# Designing a minibinder against a desulfoferrodoxin domain protein

The target is a desulfoferrodoxin ferrous iron-binding domain-containing protein from Pinguiochrysidaceae, or possibly one domain of it. The site spans several strands, neighboring loops and a short helical stretch, and faces two helices of a 67-residue binder.

Target sequence: MADSEVLAAIAAMEADNEVLTAEAPGPWAGKEGKHVPLLSLADGKASVVVPHGMDDSHFIQYIYIKNPDGDVVAAVEYKVGEMDGVAQGTLEVDTPEGAADLTPYAYCNEHGLWKGDSVAVA

Starting binder: NRARFQRYLDFYVRNKDLLTPEQQIEIEEILQKYYVLLRRAKDEAEFERIMQEFEAEMSAKLREFLQ

In silico complex, binder last:
């Protein structure tokens, strides 16, 4: 479950950032291939992968999952100083309960907020 | 057809702990490359051509890495 402070930080970030996709990359055309989060729902797990390098100056700061109501049902925050040993952005949790489509998001500190495809909970 | 791409993504996630971090990055970059290409395909014929290239590349890499 996401920490209430992380949820508040995500809400503040969303207020300042448009949502980008592979089809609508806004000012970051050409950056899609390292920023769009990919969601897998299998074996009772929800996994988001973002193949982006992670260092203190340039990293994926938030990875999160929303249900169809727009609620953040899982999230992780990466912070400056926590990148040692982190090769790429990931989030893995038990699949949130409730049969609903889940949608992955990732925020890059330099290249904005990205949305991937929704995946139906089987 | 998103189901075909999704099956490879799910297979990768299920098996990624068997791969080195560098192998994981290679697979994830292929997934992202083809995700973008597939979303931008202009018609069904282009989509199918890109999908076949993806499946061939992914199958070959996964077989190589997971022998």
């Amino acid at each position: 479950m996401a920490d209430s402070e992380v949820l508040a930080a995500i809400a503040a970030m969303e207020a300042d950032n448009e949502v980008l996709t592979a089809e609508a990359p806004g000012p970051w055309a050409g950056k899609e291939g390292k920023h769009v989060p990919l969601l897998s729902l299998a074996d009772g797990k929800a996994s988001v992968v973002v193949p982006h390098g992670m260092d203190d100056s340039h990293f994926i700061q938030y990875i999160y999952i929303k249900n169809p109501d727009g609620d953040v049902v899982a999230a992780v925050e990466y912070k400056v100083g926590e990148m040692d040993g982190v090769a790429q952005g990931t989030l893995e949790v038990d699949t949130p309960e409730g049969a609903a489509d889940l949608t992955p998001y990732a925020y890059c500190n330099e290249h904005g907020l990205w949305k991937g495809d929704s995946v139906a909970v089987a | 057809n998103r189901a075909r791409f999704q099956r490879y993504l799910d297979f990768y996630v299920r098996n990624k702990d068997l791969l080195t971090p560098e192998q994981q990055i290679e697979i994830e970059e292929i997934l992202q490359k083809y995700y973008v290409l597939l979303r931008r395909a202009k018609d069904e014929a282009e989509f199918e051509r890109i999908m076949q290239e993806f499946e061939a590349e992914m199958s070959a890499k996964l077989r190589e890495f997971l022998q």

Every structure and effect described here is computed, and none is confirmed by experiment. Each mutant is built on and compared with the template, the best binder so far.

## Mutant 1

Problem: What does Q32A, in binder helix 2, do?

Solution: Q32A is computed to be favorable and enters the template. Alanine still touches target Gly33 and Pro51, but gives up glutamine's contact with target Leu38 and its hydrogen bond to the target's Val36 backbone. A small side chain may simply fit more comfortably here.

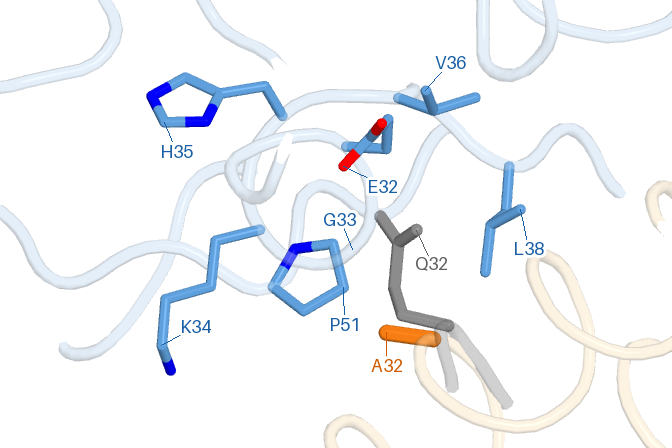
Q32A near target Gly33, Val36, Leu38 and Pro51, with the old side chain gray, the new one orange and target residues blue. Here and below, any dashes link polar atoms that lie close in one sampled model; some don't hold up in repeat predictions, and the text doesn't count them.

## Mutant 2

Problem: How do V13I in helix 1 and Q24E, E28F and Y35K in helix 2 fare together?

Solution: The combination is disfavored by the calculation. Binder Ile13 reaches target Leu38 and Val49 but leaves Ser47. The hydrogen bond to target Gln88 passes from binder position 28 to Glu24. Binder Lys35 forms a salt bridge with target Asp117 but loses tyrosine's contact with target Val36. No single substitution can be blamed.

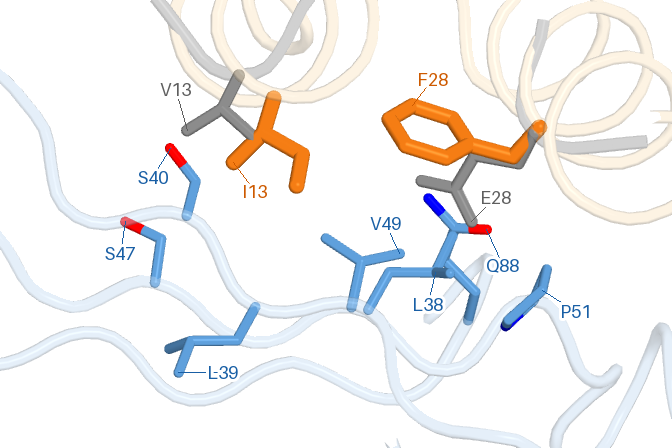
E28F and V13I beside target Leu38, Ser40, Val49 and Gln88.

## Mutant 3

Problem: What follows from E28N in helix 2?

Solution: E28N is predicted to be tolerated, with no gain, so the template stays. The shorter, neutral asparagine leaves target Val49 but still touches Pro51 and hydrogen-bonds to Gln88, suggesting that the charge is dispensable.

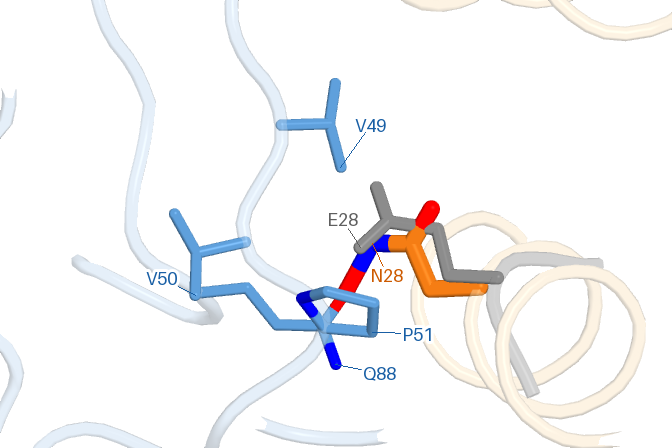
E28N with target Val49, Pro51 and Gln88.

## Mutant 4

Problem: How does Y35R in helix 2 affect the design?

Solution: With Y35R, computed binding goes down sharply. Tyrosine lies against target Val36 and Leu38 and hydrogen-bonds to Asp117. Arginine pairs with that aspartate but loses target Val36, while binder Arg2 loses its own salt bridge to the aspartate. Charge seems a poor replacement for the ring's packing.

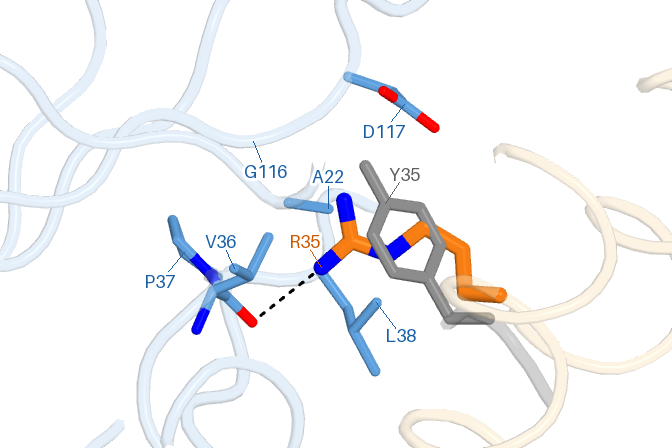
Y35R beside target Val36, Leu38 and Asp117.

## Mutant 5

Problem: What happens with V13A in helix 1?

Solution: V13A is inferior by the score. Valine rests on target strand residues Ser40 and Ser47, which alanine hardly reaches, so the surface is probably left underpacked.

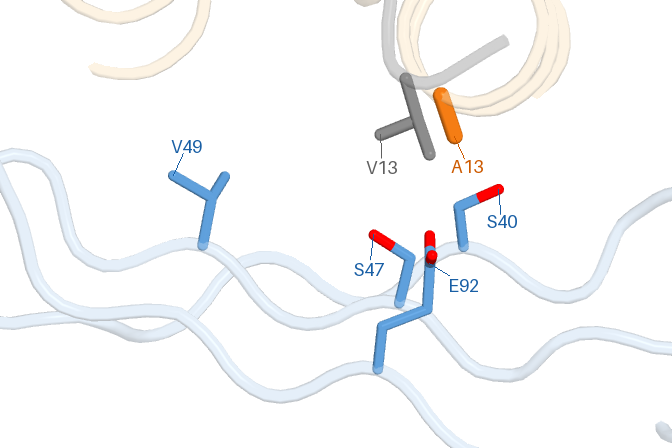
V13A facing target Ser40 and Ser47.

## Mutant 6

Problem: How does E28Q compare with the template?

Solution: E28Q leaves computed binding about level and is not adopted. Glutamine stays against target Val49 and Pro51 without the hydrogen bond to Gln88, so that bond appears nonessential in this template.

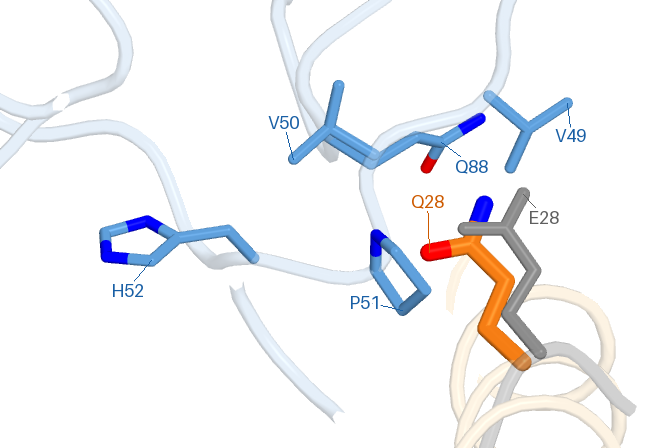
E28Q near target Val49, Pro51 and Gln88.

## Mutant 7

Problem: What is the effect of R39T in helix 2?

Solution: R39T is neutral by the score, and the template stands. Arginine's salt bridges to target loop residues Glu23 and Asp117 give way to packing against Ala22 and Glu23, which may compensate.

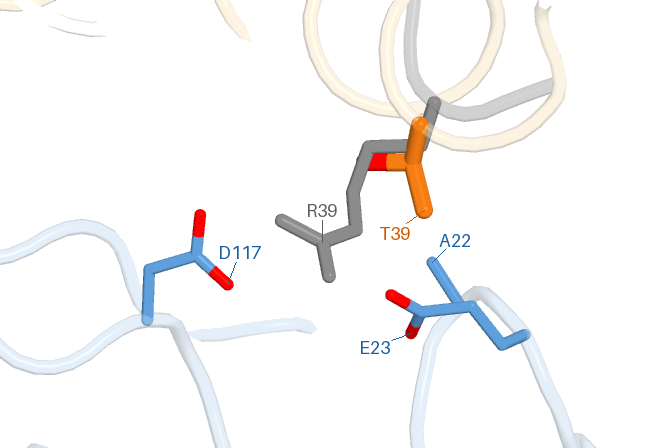
R39T with target Ala22, Glu23 and Asp117.

## Mutant 8

Problem: What does L9M, in helix 1, do?

Solution: L9M is computed to be unfavorable. Methionine keeps leucine's contact with target Leu38 and adds Ser40 and Val49. The contacts do not explain the loss, though restraining a more flexible chain may carry a cost.

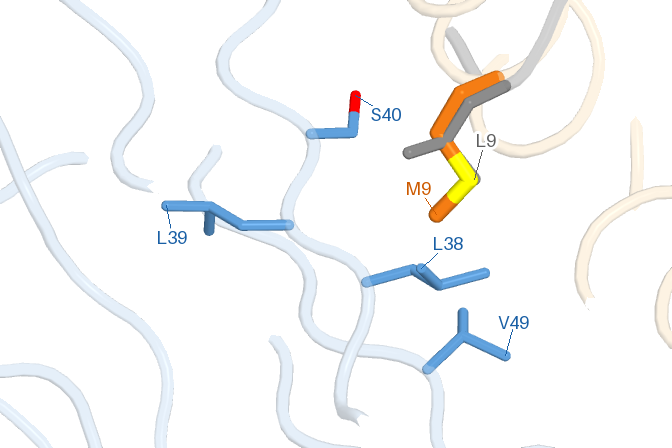
L9M beside target Leu38, Ser40 and Val49.

## Mutant 9

Problem: How does L9R fare at the same position?

Solution: L9R is predicted to be severely damaging. The mutant cannot be placed reliably on the target, so its contacts are unknown. A charge plausibly sits badly against the nonpolar target Leu38.

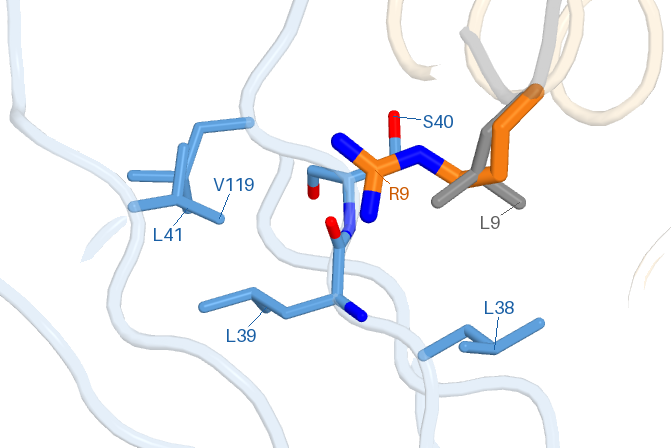
L9R laid onto the template's pose, near target Leu38, Leu39 and Ser40.

## Mutant 10

Problem: What comes of Q24F in helix 2?

Solution: Computed binding goes down with Q24F. Glutamine only grazes target Gln88, and phenylalanine merely brushes Val49 and Gln88. The ring probably remains exposed, with little packing in return.

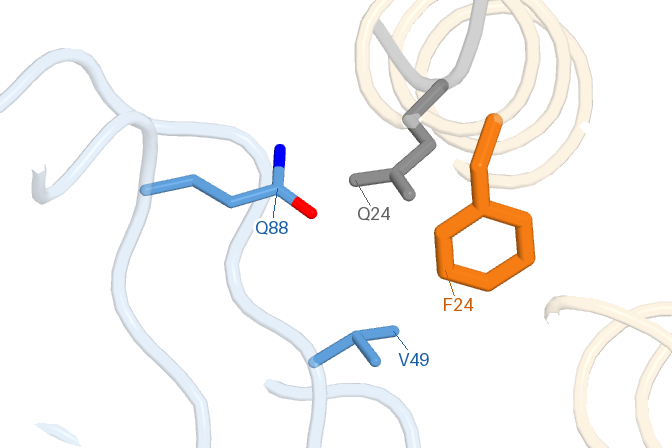
Q24F near target Val49 and Gln88.

## Mutant 11

Problem: What does the calculation make of L9H?

Solution: L9H is strongly disfavored, although histidine touches target Leu39 and Ser40 as well as Leu38. Taken with methionine and arginine, this suggests that leucine's shape and nonpolar character matter more than wider reach.

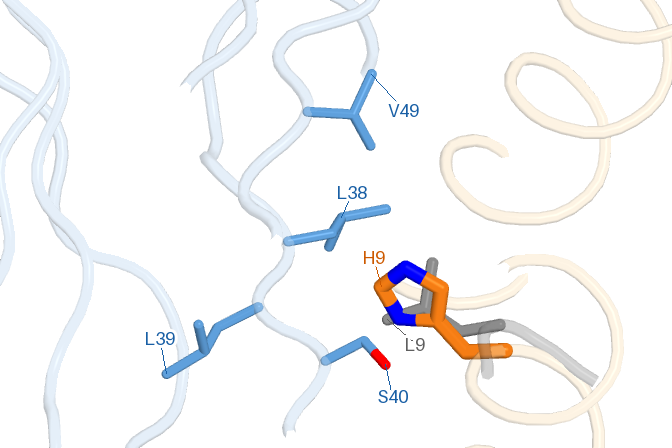
L9H with target Leu38, Leu39 and Ser40.

## Mutant 12

Problem: What happens with R39V?

Solution: R39V is predicted to be tolerated, without improving on the template. Like threonine, valine exchanges the salt bridges for contact with target Ala22 and Glu23, so positive charge appears optional here.

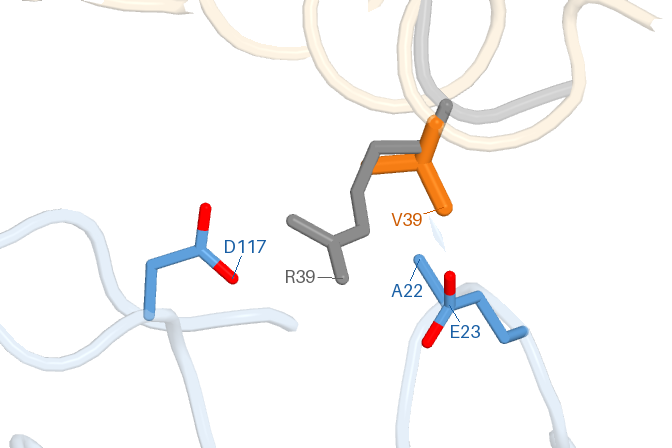
R39V beside target Ala22, Glu23 and Asp117.

## Mutant 13

Problem: How does V13T affect the design?

Solution: V13T is computed to be unfavorable. Threonine, similar in shape to valine, gains a hydrogen bond to target Ser40 but stops packing against Ser47. As with alanine, reduced nonpolar bulk may be the cost.

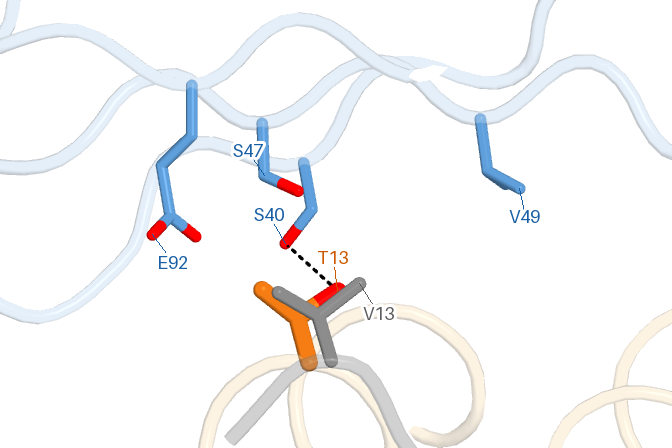
V13T facing target Ser40 and Ser47.

## Mutant 14

Problem: What follows from D17G in helix 1?

Solution: D17G is favored by the calculation and joins Q32A in the template. Neither aspartate nor glycine makes lasting contact with the target, so the contacts leave this gain unexplained.

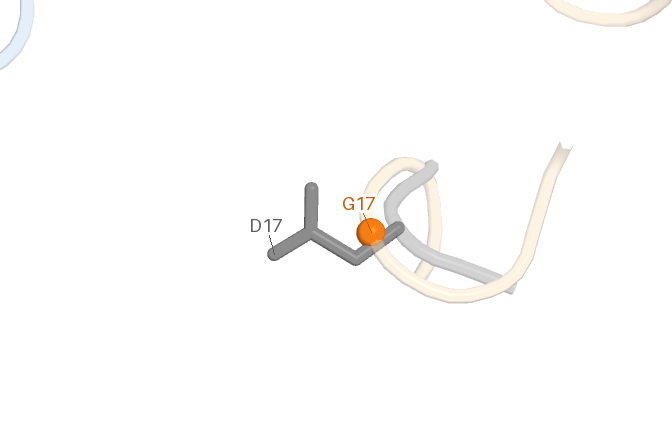
D17G, with no target residue near enough to draw.

## Mutant 15

Problem: How do D10N, V13F, A32L and V36I fare together?

Solution: This set is far inferior by the score. Binder Asn10 keeps the hydrogen bond to target Ser40, and binder Ile36 stays against target Glu32. Binder Phe13 adds target Val49, while binder Leu32 adds target Lys34, Val36 and Leu38. The extra bulk may crowd the interface, but no substitution is tested alone.

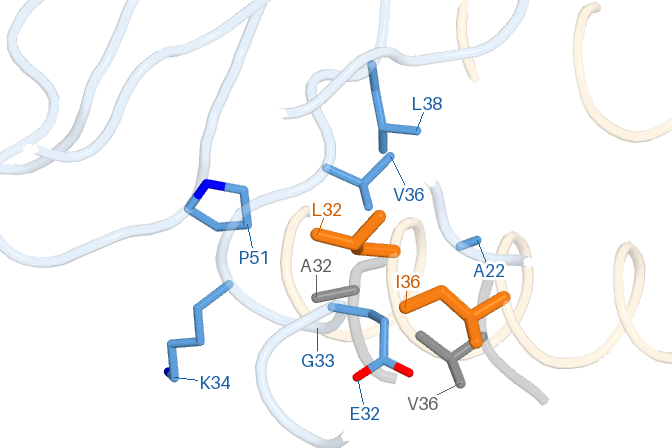
A32L and V36I near target Glu32, Gly33, Lys34 and Pro51.

## Mutant 16

Problem: What does E28N do in the template carrying D17G?

Solution: Here E28N is predicted to be damaging, though it is neutral in mutant 3. Asparagine keeps the hydrogen bond to target Gln88 but loses packing against Pro51 and Gln88. Binder Arg14 also loses its salt bridge to target Asp43. The effect apparently depends on the surrounding sequence.

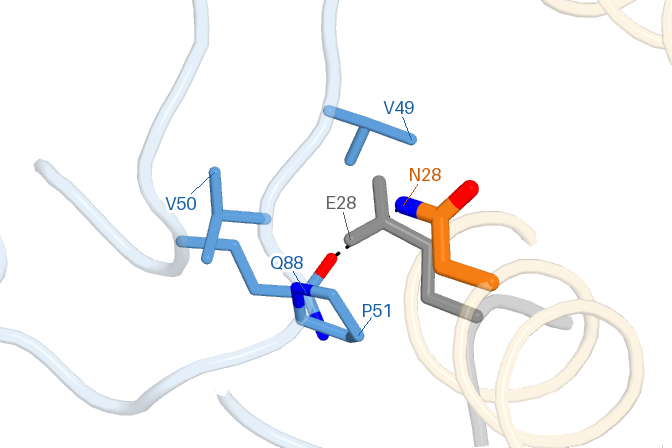
E28N beside target Val49, Pro51 and Gln88.

## Mutant 17

Problem: What results from Q6Y in helix 1 with L31A, A32Q and R39V in helix 2?

Solution: Computed binding goes down steeply for this group. Binder Tyr6 hydrogen-bonds to target Asp117, whereas glutamine bonds to the target's Leu39 backbone. Binder Ala31, like leucine, only skims target Leu38. Binder Gln32 regains its starting contacts, and Val39 drops the salt bridges. Reversing Q32A probably contributes, but the effects cannot be separated.

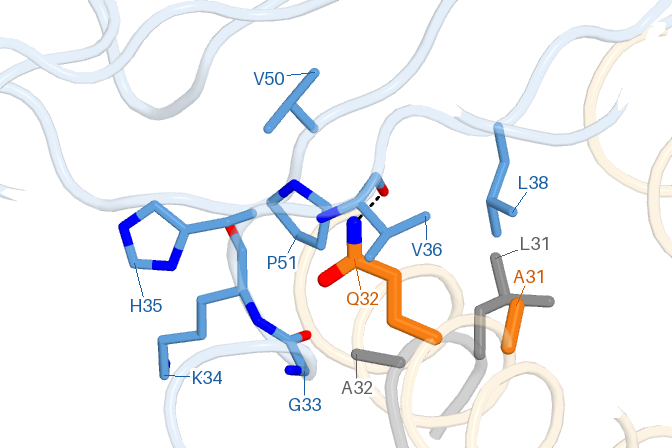
A32Q and L31A with target Gly33, Val36, Leu38 and Pro51.

## Mutant 18

Problem: What results from D10A in helix 1 with P21K, E28N and R39K in helix 2?

Solution: The set is predicted to be advantageous and becomes the template. Binder Lys21 lies along target loop residues Gly85, Val86 and Ala87, a stretch proline scarcely reaches. Binder Asn28 touches target Pro51 and hydrogen-bonds to Gln88 and the Ala87 backbone, while binder Tyr12 gains a bond to target Gln88. Binder Lys39 preserves arginine's salt bridges, and Ala10 gives up the bond to target Ser40. Closer engagement of the loop may explain the gain, but the credit belongs to the group.

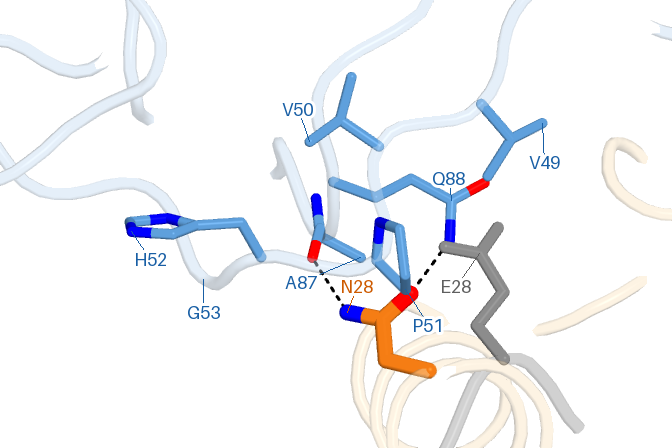
E28N near target Pro51, Ala87 and Gln88.

## What the target wants from a binder

Mutant 18 is the overall best. Carrying D10A, D17G, P21K, E28N, Q32A and R39K, it is far superior to the starting binder by the score, and its interface is predicted with confidence.

Final binder: NRARFQRYLAFYVRNKGLLTKEQQIEINEILAKYYVLLKRAKDEAEFERIMQEFEAEMSAKLREFLQ

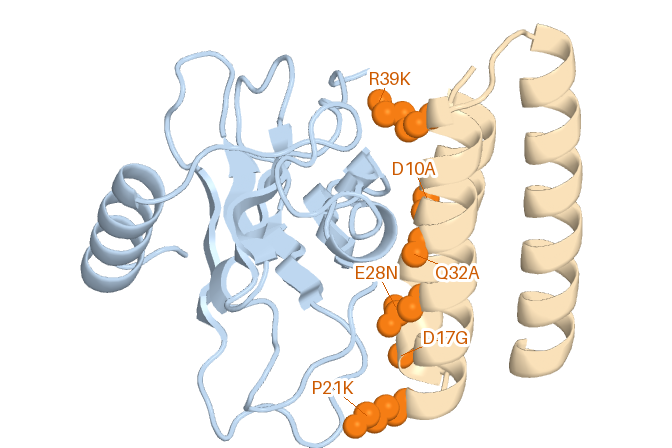
The final complex, with the target pale blue, the binder pale orange and side chains that differ from the start as orange spheres.

The predictions favor a binder with leucine at position 9 against target Leu38 and Ser40, valine at 13 against target Ser47, and tyrosine at 35 spanning target Val36, Leu38 and Asp117. They prefer a small alanine at 32, beside target Gly33 and Pro51, and glycine over aspartate at 17, for unclear reasons.

Along the target loop around Ala87, they favor binder Lys21 and Asn28, but only as tested together with D10A and R39K. Binder position 39 accepts either a positive residue or a small branched one. Binder Arg2, Arg14, Glu29 and Arg40 form modelled salt bridges to target Asp117, Asp43, Lys34 and Glu32, respectively, though their importance is untested.

The calculations discourage charged, polar or more flexible replacements at binder position 9, smaller or polar ones at 13, phenylalanine at 24, arginine at 35, and the combined enlargement of 13, 32 and 36. Added contacts alone do not reliably raise predicted binding.